# Minibinder mutations against an F5/8 type C domain-containing protein

Target, from Panheteroptera (possibly one domain of the full protein): MDLINNISVSSVLNRDSKTFGKKNIIDGSSDTCWHSAEGTPQWVKFSFKEDVTIKGFEIQFQGGFAGKQCTFKNHTAHNEEEQFYSEDINGVQKFLLTKPMAGNIFSFHFETSTDFFGRIVIYGVKFLFDDS

Starting binder, 78 residues: SKEMKEAFKEYLRKLLEFANESKGPGRKIVIEAMIPYIEYNLKRAGKEELLEEVVKELENIEDDDEFIESIAKKVFGL

A model of the two together, with the target as the first chain:
Amino acid sequence: MDLINNISVSSVLNRDSKTFGKKNIIDGSSDTCWHSAEGTPQWVKFSFKEDVTIKGFEIQFQGGFAGKQCTFKNHTAHNEEEQFYSEDINGVQKFLLTKPMAGNIFSFHFETSTDFFGRIVIYGVKFLFDDS
Amino acid sequence: SKEMKEAFKEYLRKLLEFANESKGPGRKIVIEAMIPYIEYNLKRAGKEELLEEVVKELENIEDDDEFIESIAKKVFGL
């Protein structure tokens, strides 16, 4: 079952959503990506069809265009957020939250990027759910 | 300055290394994303007319070190 209701992003390179748009973040393909425009910060926002409990996530960036100082934010409850720091690599990176977050609207904020112009390139995001 | 030239070359080398290890469309993404960085540096050097040559060189990189030296020469001279 696809739990995600909607995705929005801060920007898309050259406004070319067909090639670099938000849908590429969850399509399960490492051959497609979201590519932001220039500038910081960049963000990705997810809404879920129902409340979920997230304990972590996996992100694959394109090396050279990775988030550096990043924040994961829960919009559903009391401005819950947690900073995390990504490595500048091509591989999938796994992050565990210090405390699971429950809600239905969450966002990643890439406050800085390893790219000189603040661009972010993401091949995929996968959430790790706490459904105990 | 000499320090700026070396920082410029090191940044391009890092990007080329990422392009070389990338599978699928990643190489093209990285190579094309280098263009605005090179353009920025050419503009600061008053040499933006050289961008068209740079784009053609990007399309056919045979040796990374030779490419990096060629671009650095365009931006910094010598």

The site lies mostly on target loops. It includes the aromatics F65, F116 and F117, the glycines G63 and G64, and the polar residues Q62, D88, N90 and R119. The binder meets it with two helices and the loop between them.

All structures and outcomes here come from computer prediction, and none has been measured. Each mutant is made from, and compared with, the best design so far, called the working design.

## Y to F at position 37

Binder Y37, in helix 2, packs against target F116 and F117. Removing its hydroxyl leaves the modelled interaction about as strong as before. F37 keeps only the contact with F116, which suggests that the hydroxyl is dispensable.

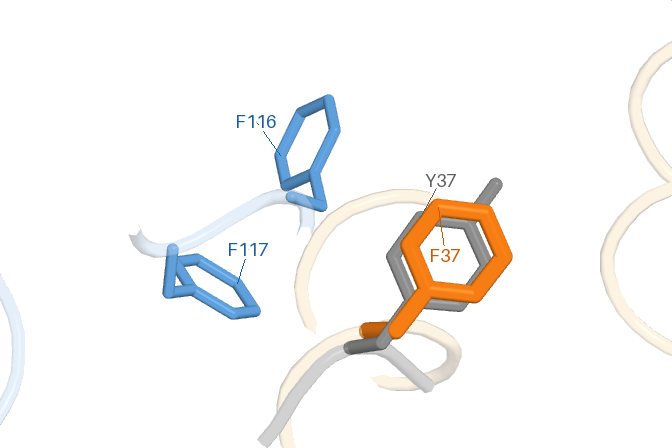
Y to F at position 37 beside target F116 and F117, with the old side chain in gray, the new one in orange and target residues in blue. In every panel, a dashed line is a polar contact in that particular model; only those that persist from model to model count as bonds in the text.

## F to P at position 18

In helix 1, binder F18 lies against target G63, G64 and D88. With proline here, the modelled interaction is far weaker, and no reliable pose emerges. Proline removes the ring and cannot donate a backbone hydrogen bond, so it probably disturbs both the packing and the helix.

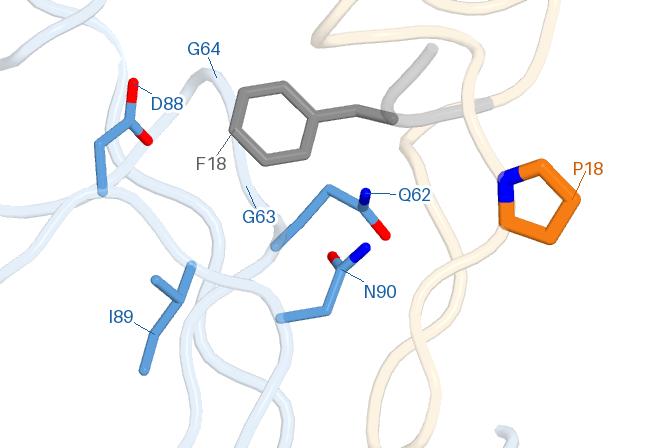
F to P at position 18, overlaid on the earlier pose, near target G63, G64 and D88.

## E to Q at position 21

Binder E21, in helix 1, rests on target N90 and hydrogen bonds to it. The mutation makes little difference to the modelled interaction. Q21 only grazes N90, so neither that bond nor the negative charge seems essential.

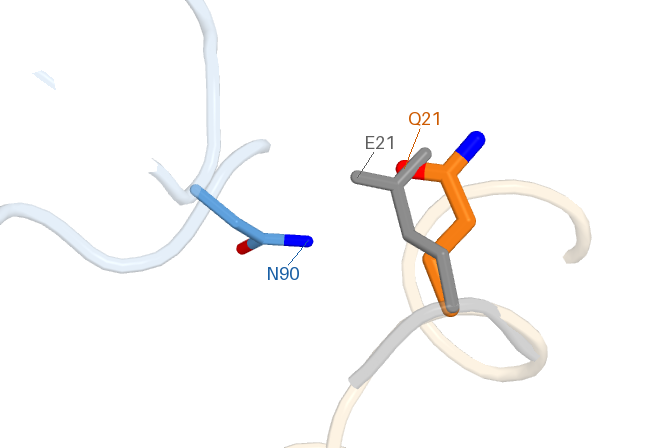
E to Q at position 21 beside target N90.

## E to L at position 21, I to T at position 29

This mutant replaces the binder's E21, which bonds to target N90, and I29 in helix 2, which packs on target V121 and Y123. The modelled interaction gets weaker. L21 hardly reaches N90, and T29 only brushes target H35 and V121. Since glutamine at 21 also gives up the bond without harm, the smaller, more polar residue at 29 is the likelier cause, though the pair is not separated.

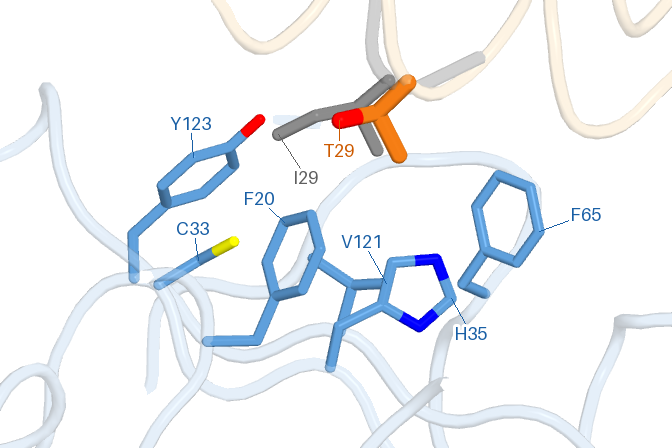
I to T at position 29 near target H35, V121 and Y123.

## I to S at position 29

Here I29, the binder's contact with target V121 and Y123, changes alone. The modelled interaction weakens sharply. S29 makes no lasting contact and the pose shifts: binder F8 meets target F116 and F117, while binder Y11 and S22 lose their hydrogen bonds. A sizeable nonpolar side chain at 29 appears to hold the binder in position.

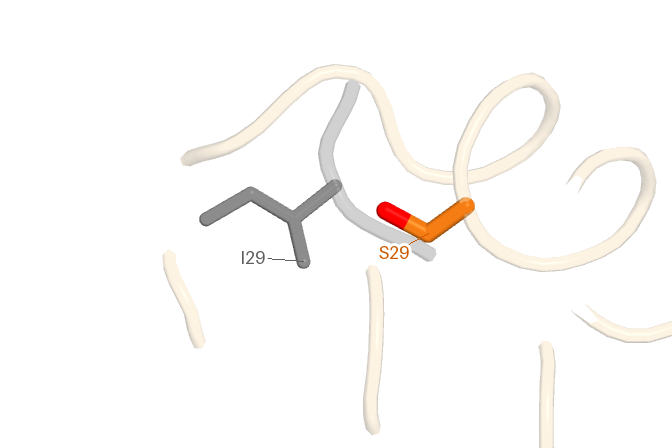
I to S at position 29, with the old binder overlaid on the new pose and no target residue near enough to draw.

## F to A at position 18, S to T at position 22

Binder F18 covers target G63, G64 and D88, and S22, in the loop, hydrogen bonds to target Q62 and N90. The result is a much weaker modelled interaction. A18 packs only on G63 and bonds to N90 through its backbone, and binder I29 leaves target V121. T22 keeps both serine bonds, so lost bulk at 18 is a plausible cause, but the added methyl at 22 may contribute.

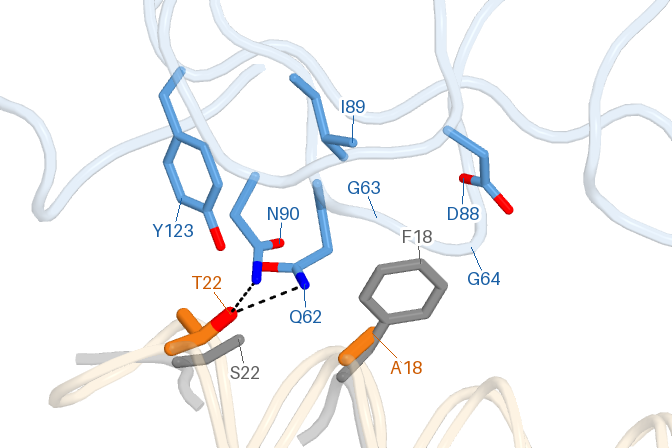
F to A at position 18 and S to T at position 22, near target Q62, G63, G64 and N90.

## Y to L at position 11, K to T at position 14

In helix 1, binder Y11 packs on target F116 and hydrogen bonds to its backbone, while K14 forms a salt bridge with target D88. Replacing both makes the modelled interaction far weaker. L11 just skims target G64, T14 finds no regular partner, and contacts at binder positions 22, 29 and 30 loosen. Binder Y37 gains hydrogen bonds to target D115 and F116, but these apparently cannot make up for the combined loss.

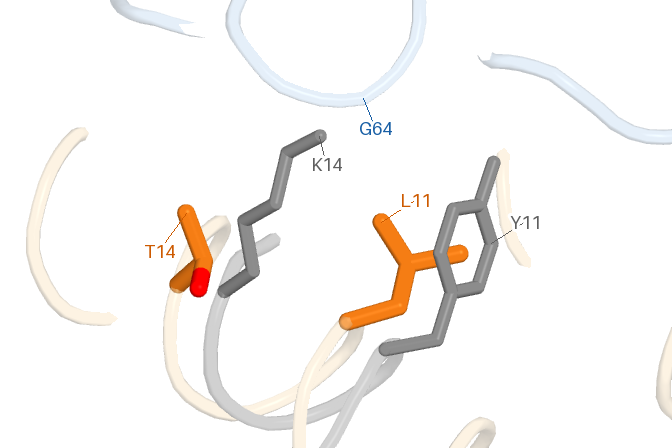
Y to L at position 11 and K to T at position 14, with the old binder overlaid on the new pose, near target G64.

## Y to M at position 37

The ring of binder Y37, against target F116 and F117, gives way to a flexible chain. The modelled interaction gets weaker. M37 touches both phenylalanines, but binder Y11 loses its hold on F116, and binder S22 its bond to target N90. Given that phenylalanine is tolerated, a rigid ring may be what keeps this aromatic cluster in order.

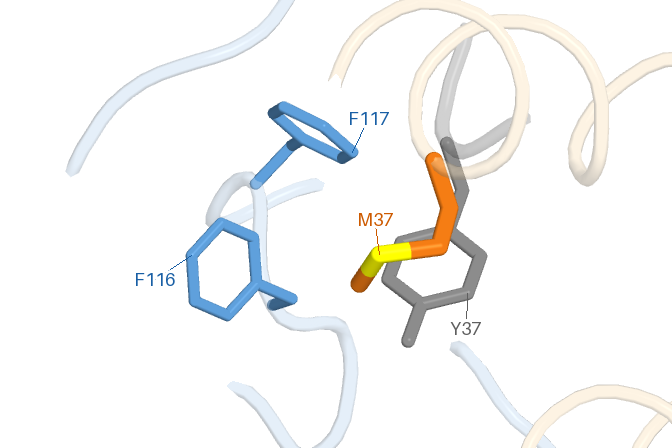
Y to M at position 37 beside target F116 and F117.

## L to Y at position 15, V to F at position 30

Binder L15, in helix 1, lightly touches target G64 and F65, and V30, in helix 2, packs on target Q62 and F65. With both enlarged, the modelled interaction is much weaker. Y15 packs on F65 and bonds to target D115, and F30 spreads from Q62 to F65, yet binder I29 loses target V121. Despite the added contacts, one or both rings may crowd this loop and push helix 2 out of place.

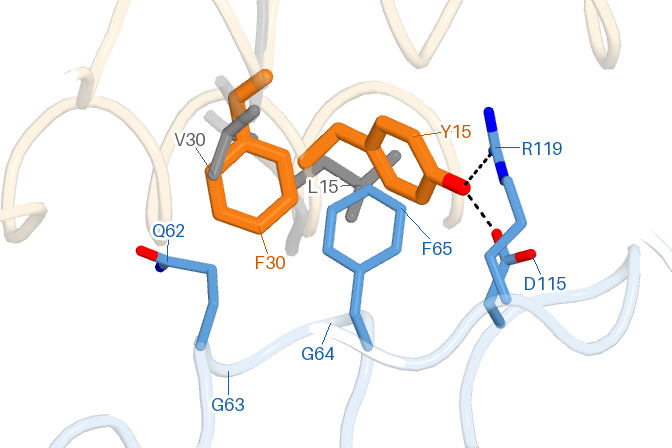
L to Y at position 15 and V to F at position 30, around target Q62, G64, F65 and D115.

## Y to N at position 11, A to L at position 33

Binder Y11 holds target F116, while A33, in helix 2, packs on target F65 and makes a backbone hydrogen bond to target R119. This pair weakens the modelled interaction. N11 has no consistent contact. L33 adds packing on target H35 and R119, but binder I29, V30 and P36 each lose a contact. The missing tyrosine, a leucine wedging helix 2 outward, or both could be responsible.

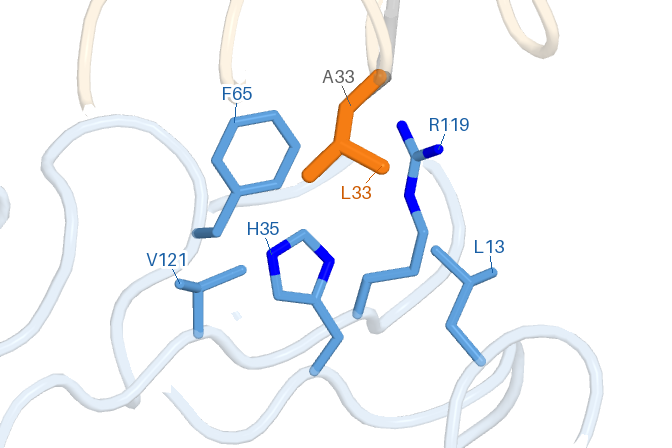
A to L at position 33 among target H35, F65 and R119.

## F to L at position 18, E to Q at position 21

Binder F18 lies on target G63, G64 and D88, and E21 bonds to target N90. The modelled interaction holds roughly steady. L18 packs on G63 and makes a backbone bond to N90, which Q21 scarcely touches. Alanine at 18 makes the same contacts in a mutant that fares far worse, so contacts alone do not explain the difference. Leucine's greater bulk may be enough to stand in for the ring.

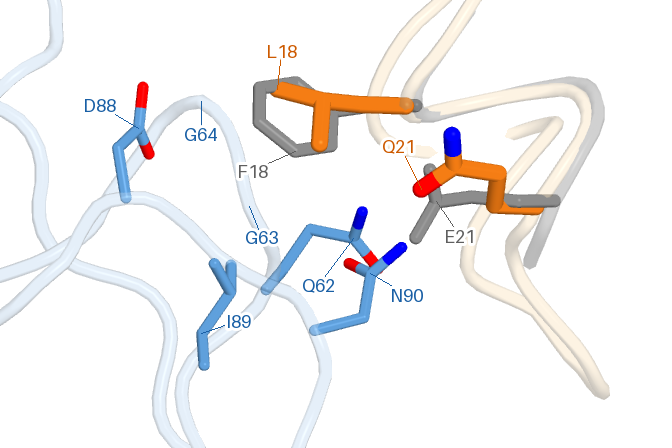
F to L at position 18 and E to Q at position 21, near target G63, G64, D88 and N90.

## Y to K at position 11, L to M at position 15

Binder Y11 packs on and bonds to target F116, whereas L15 only brushes target G64 and F65. A weaker modelled interaction follows. K11 bonds to the backbone of target T114 instead, M15 makes no persistent contact, and binder S22 loses its bond to target N90. As L15 touches so little, the tyrosine is the more probable loss.

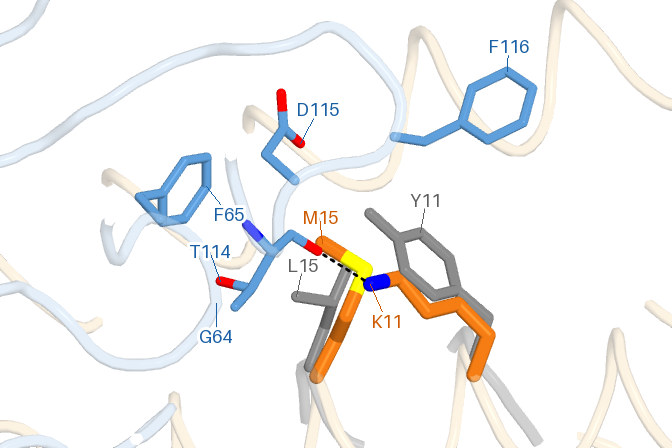
Y to K at position 11 and L to M at position 15, near target F65, T114 and F116.

## E to S at position 17, P to I at position 25

Binder E17, in helix 1, has no regular target contact, and P25, early in helix 2, packs on target D31. The modelled interaction gets stronger, and this mutant becomes the working design.

S17 also stays clear of the target. I25 packs on target F20, and binder I29 gains target H35 and F65. Some contacts go: binder V30 with F65, A33 with R119 and Y40 with F117. A larger nonpolar patch is a reasonable explanation, though an indirect effect of S17 cannot be excluded. Both mutations carry forward.

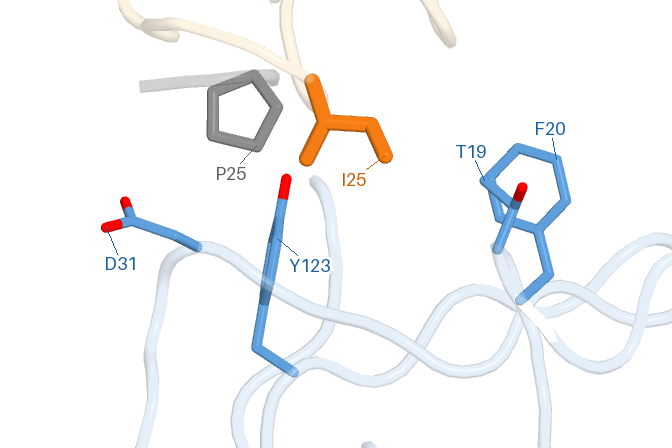
P to I at position 25 near target F20 and D31.

## Y to K at position 11

In the new working design, binder Y11 still packs on target F116 and bonds to its backbone. Lysine alone makes the modelled interaction weaker. K11 again bonds to the backbone of target T114, and binder K14 gains packing on target D88. This isolates the cost at position 11, and suggests that a flexible chain bonding elsewhere is a poor substitute for tyrosine.

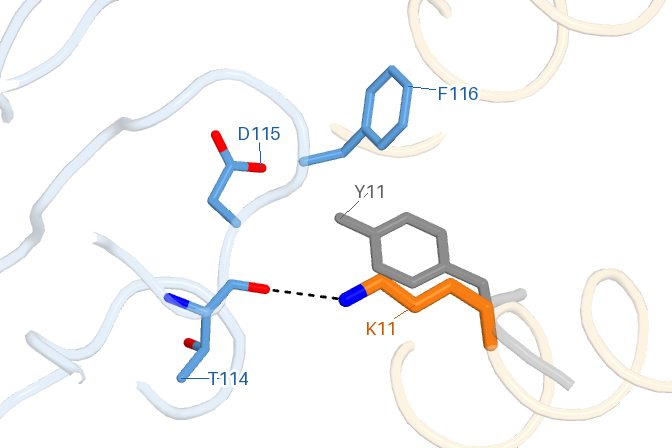
Y to K at position 11 near target T114, D115 and F116.

## A to G at position 33

Binder A33 now contacts only target F65. Removing its methyl strengthens the modelled interaction, and the mutation joins the working design. G33 restores the backbone hydrogen bond to target R119, and binder Y40 regains target F117, although binder Y11 stops packing on F116. Glycine usually destabilizes a helix, but here it may let the backbone approach more closely, which would also fit the contacts lost with leucine.

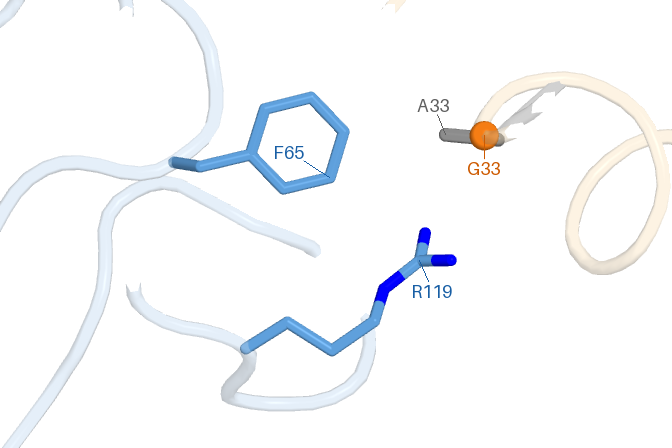
A to G at position 33 beside target F65 and R119.

## P to D at position 36, I to V at position 61

Binder P36, in helix 2, packs on target F117, while I61 sits in a loop without a steady contact. There is no clear change in the modelled interaction, so the working design stays. D36 keeps F117 and forms a salt bridge with target R119, and V61 remains off the interface. Binder Y11 packs on target F116 again, but G33 loses its bond to R119, so the gains and the loss may cancel.

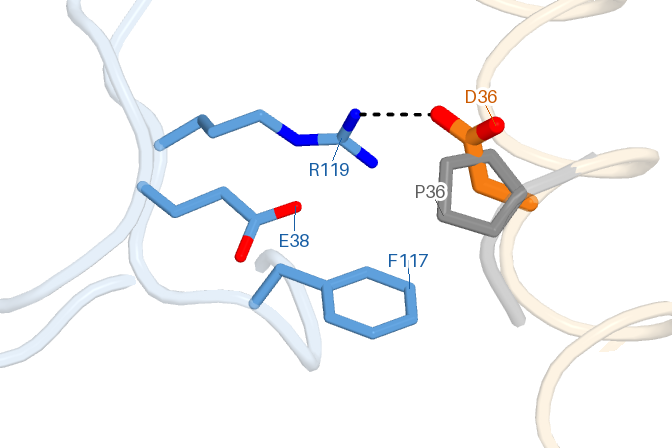
P to D at position 36 near target F117 and R119.

## F to H at position 18

Binder F18, still against target G63, G64 and D88, is exchanged for a polar ring. The modelled interaction is about equally strong, and F18 is retained. H18 keeps that packing and hydrogen bonds to D88 and the G64 backbone. Binder S22 gains a bond to target N90 as E21 loses one. The new bonds may only repay the cost of taking polar groups out of water.

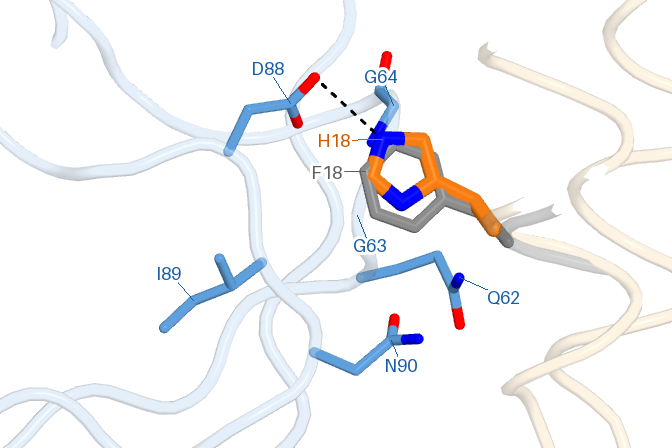
F to H at position 18 near target G63, G64 and D88.

## The final design

The best design carries E to S at position 17, P to I at position 25 and A to G at position 33. Its modelled interaction is far stronger than that of the starting binder, and its interface is predicted with confidence.

Final binder: SKEMKEAFKEYLRKLLSFANESKGIGRKIVIEGMIPYIEYNLKRAGKEELLEEVVKELENIEDDDEFIESIAKKVFGL

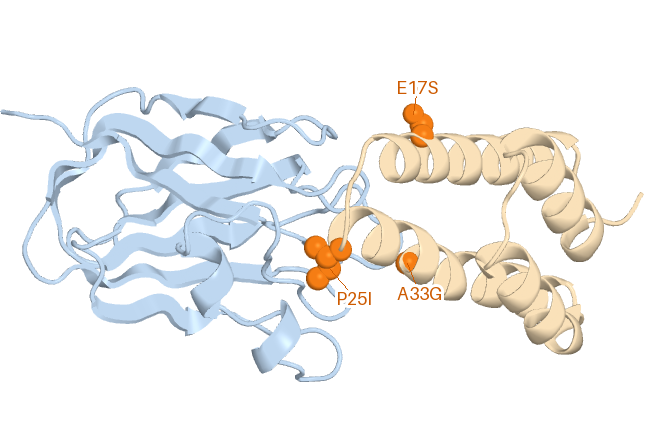
The final complex, with the target in pale blue, the binder in pale orange and the side chains that differ from the start as orange spheres.

## What the target wants

The predictions favor substantial nonpolar side chains at binder positions 25 and 29, with I25 on target F20 and I29 among target F20, H35, F65 and V121. The support for I25 comes from a paired mutation. At 33 they favor glycine, with its backbone bonded to target R119.

Around target F116 and F117, they favor tyrosine at binder position 11 and an aromatic ring at 37, with P36 and Y40 completing the patch. Position 18 appears to need bulk over the target's glycine loop, and F, H and L all serve. Binder K14 pairs with target D88 and S22 with target Q62, though neither is tested alone. Position 21 tolerates glutamine, and 36 aspartate.

The predictions disfavor proline at 18, small polar residues at 29, methionine at 37 and the replacements tried for Y11. Alanine at 18, leucine at 33 and rings at 15 and 30 are also suspect, although each appears only in a double mutant. Extra contacts or hydrogen bonds do not in themselves ensure a stronger predicted interaction.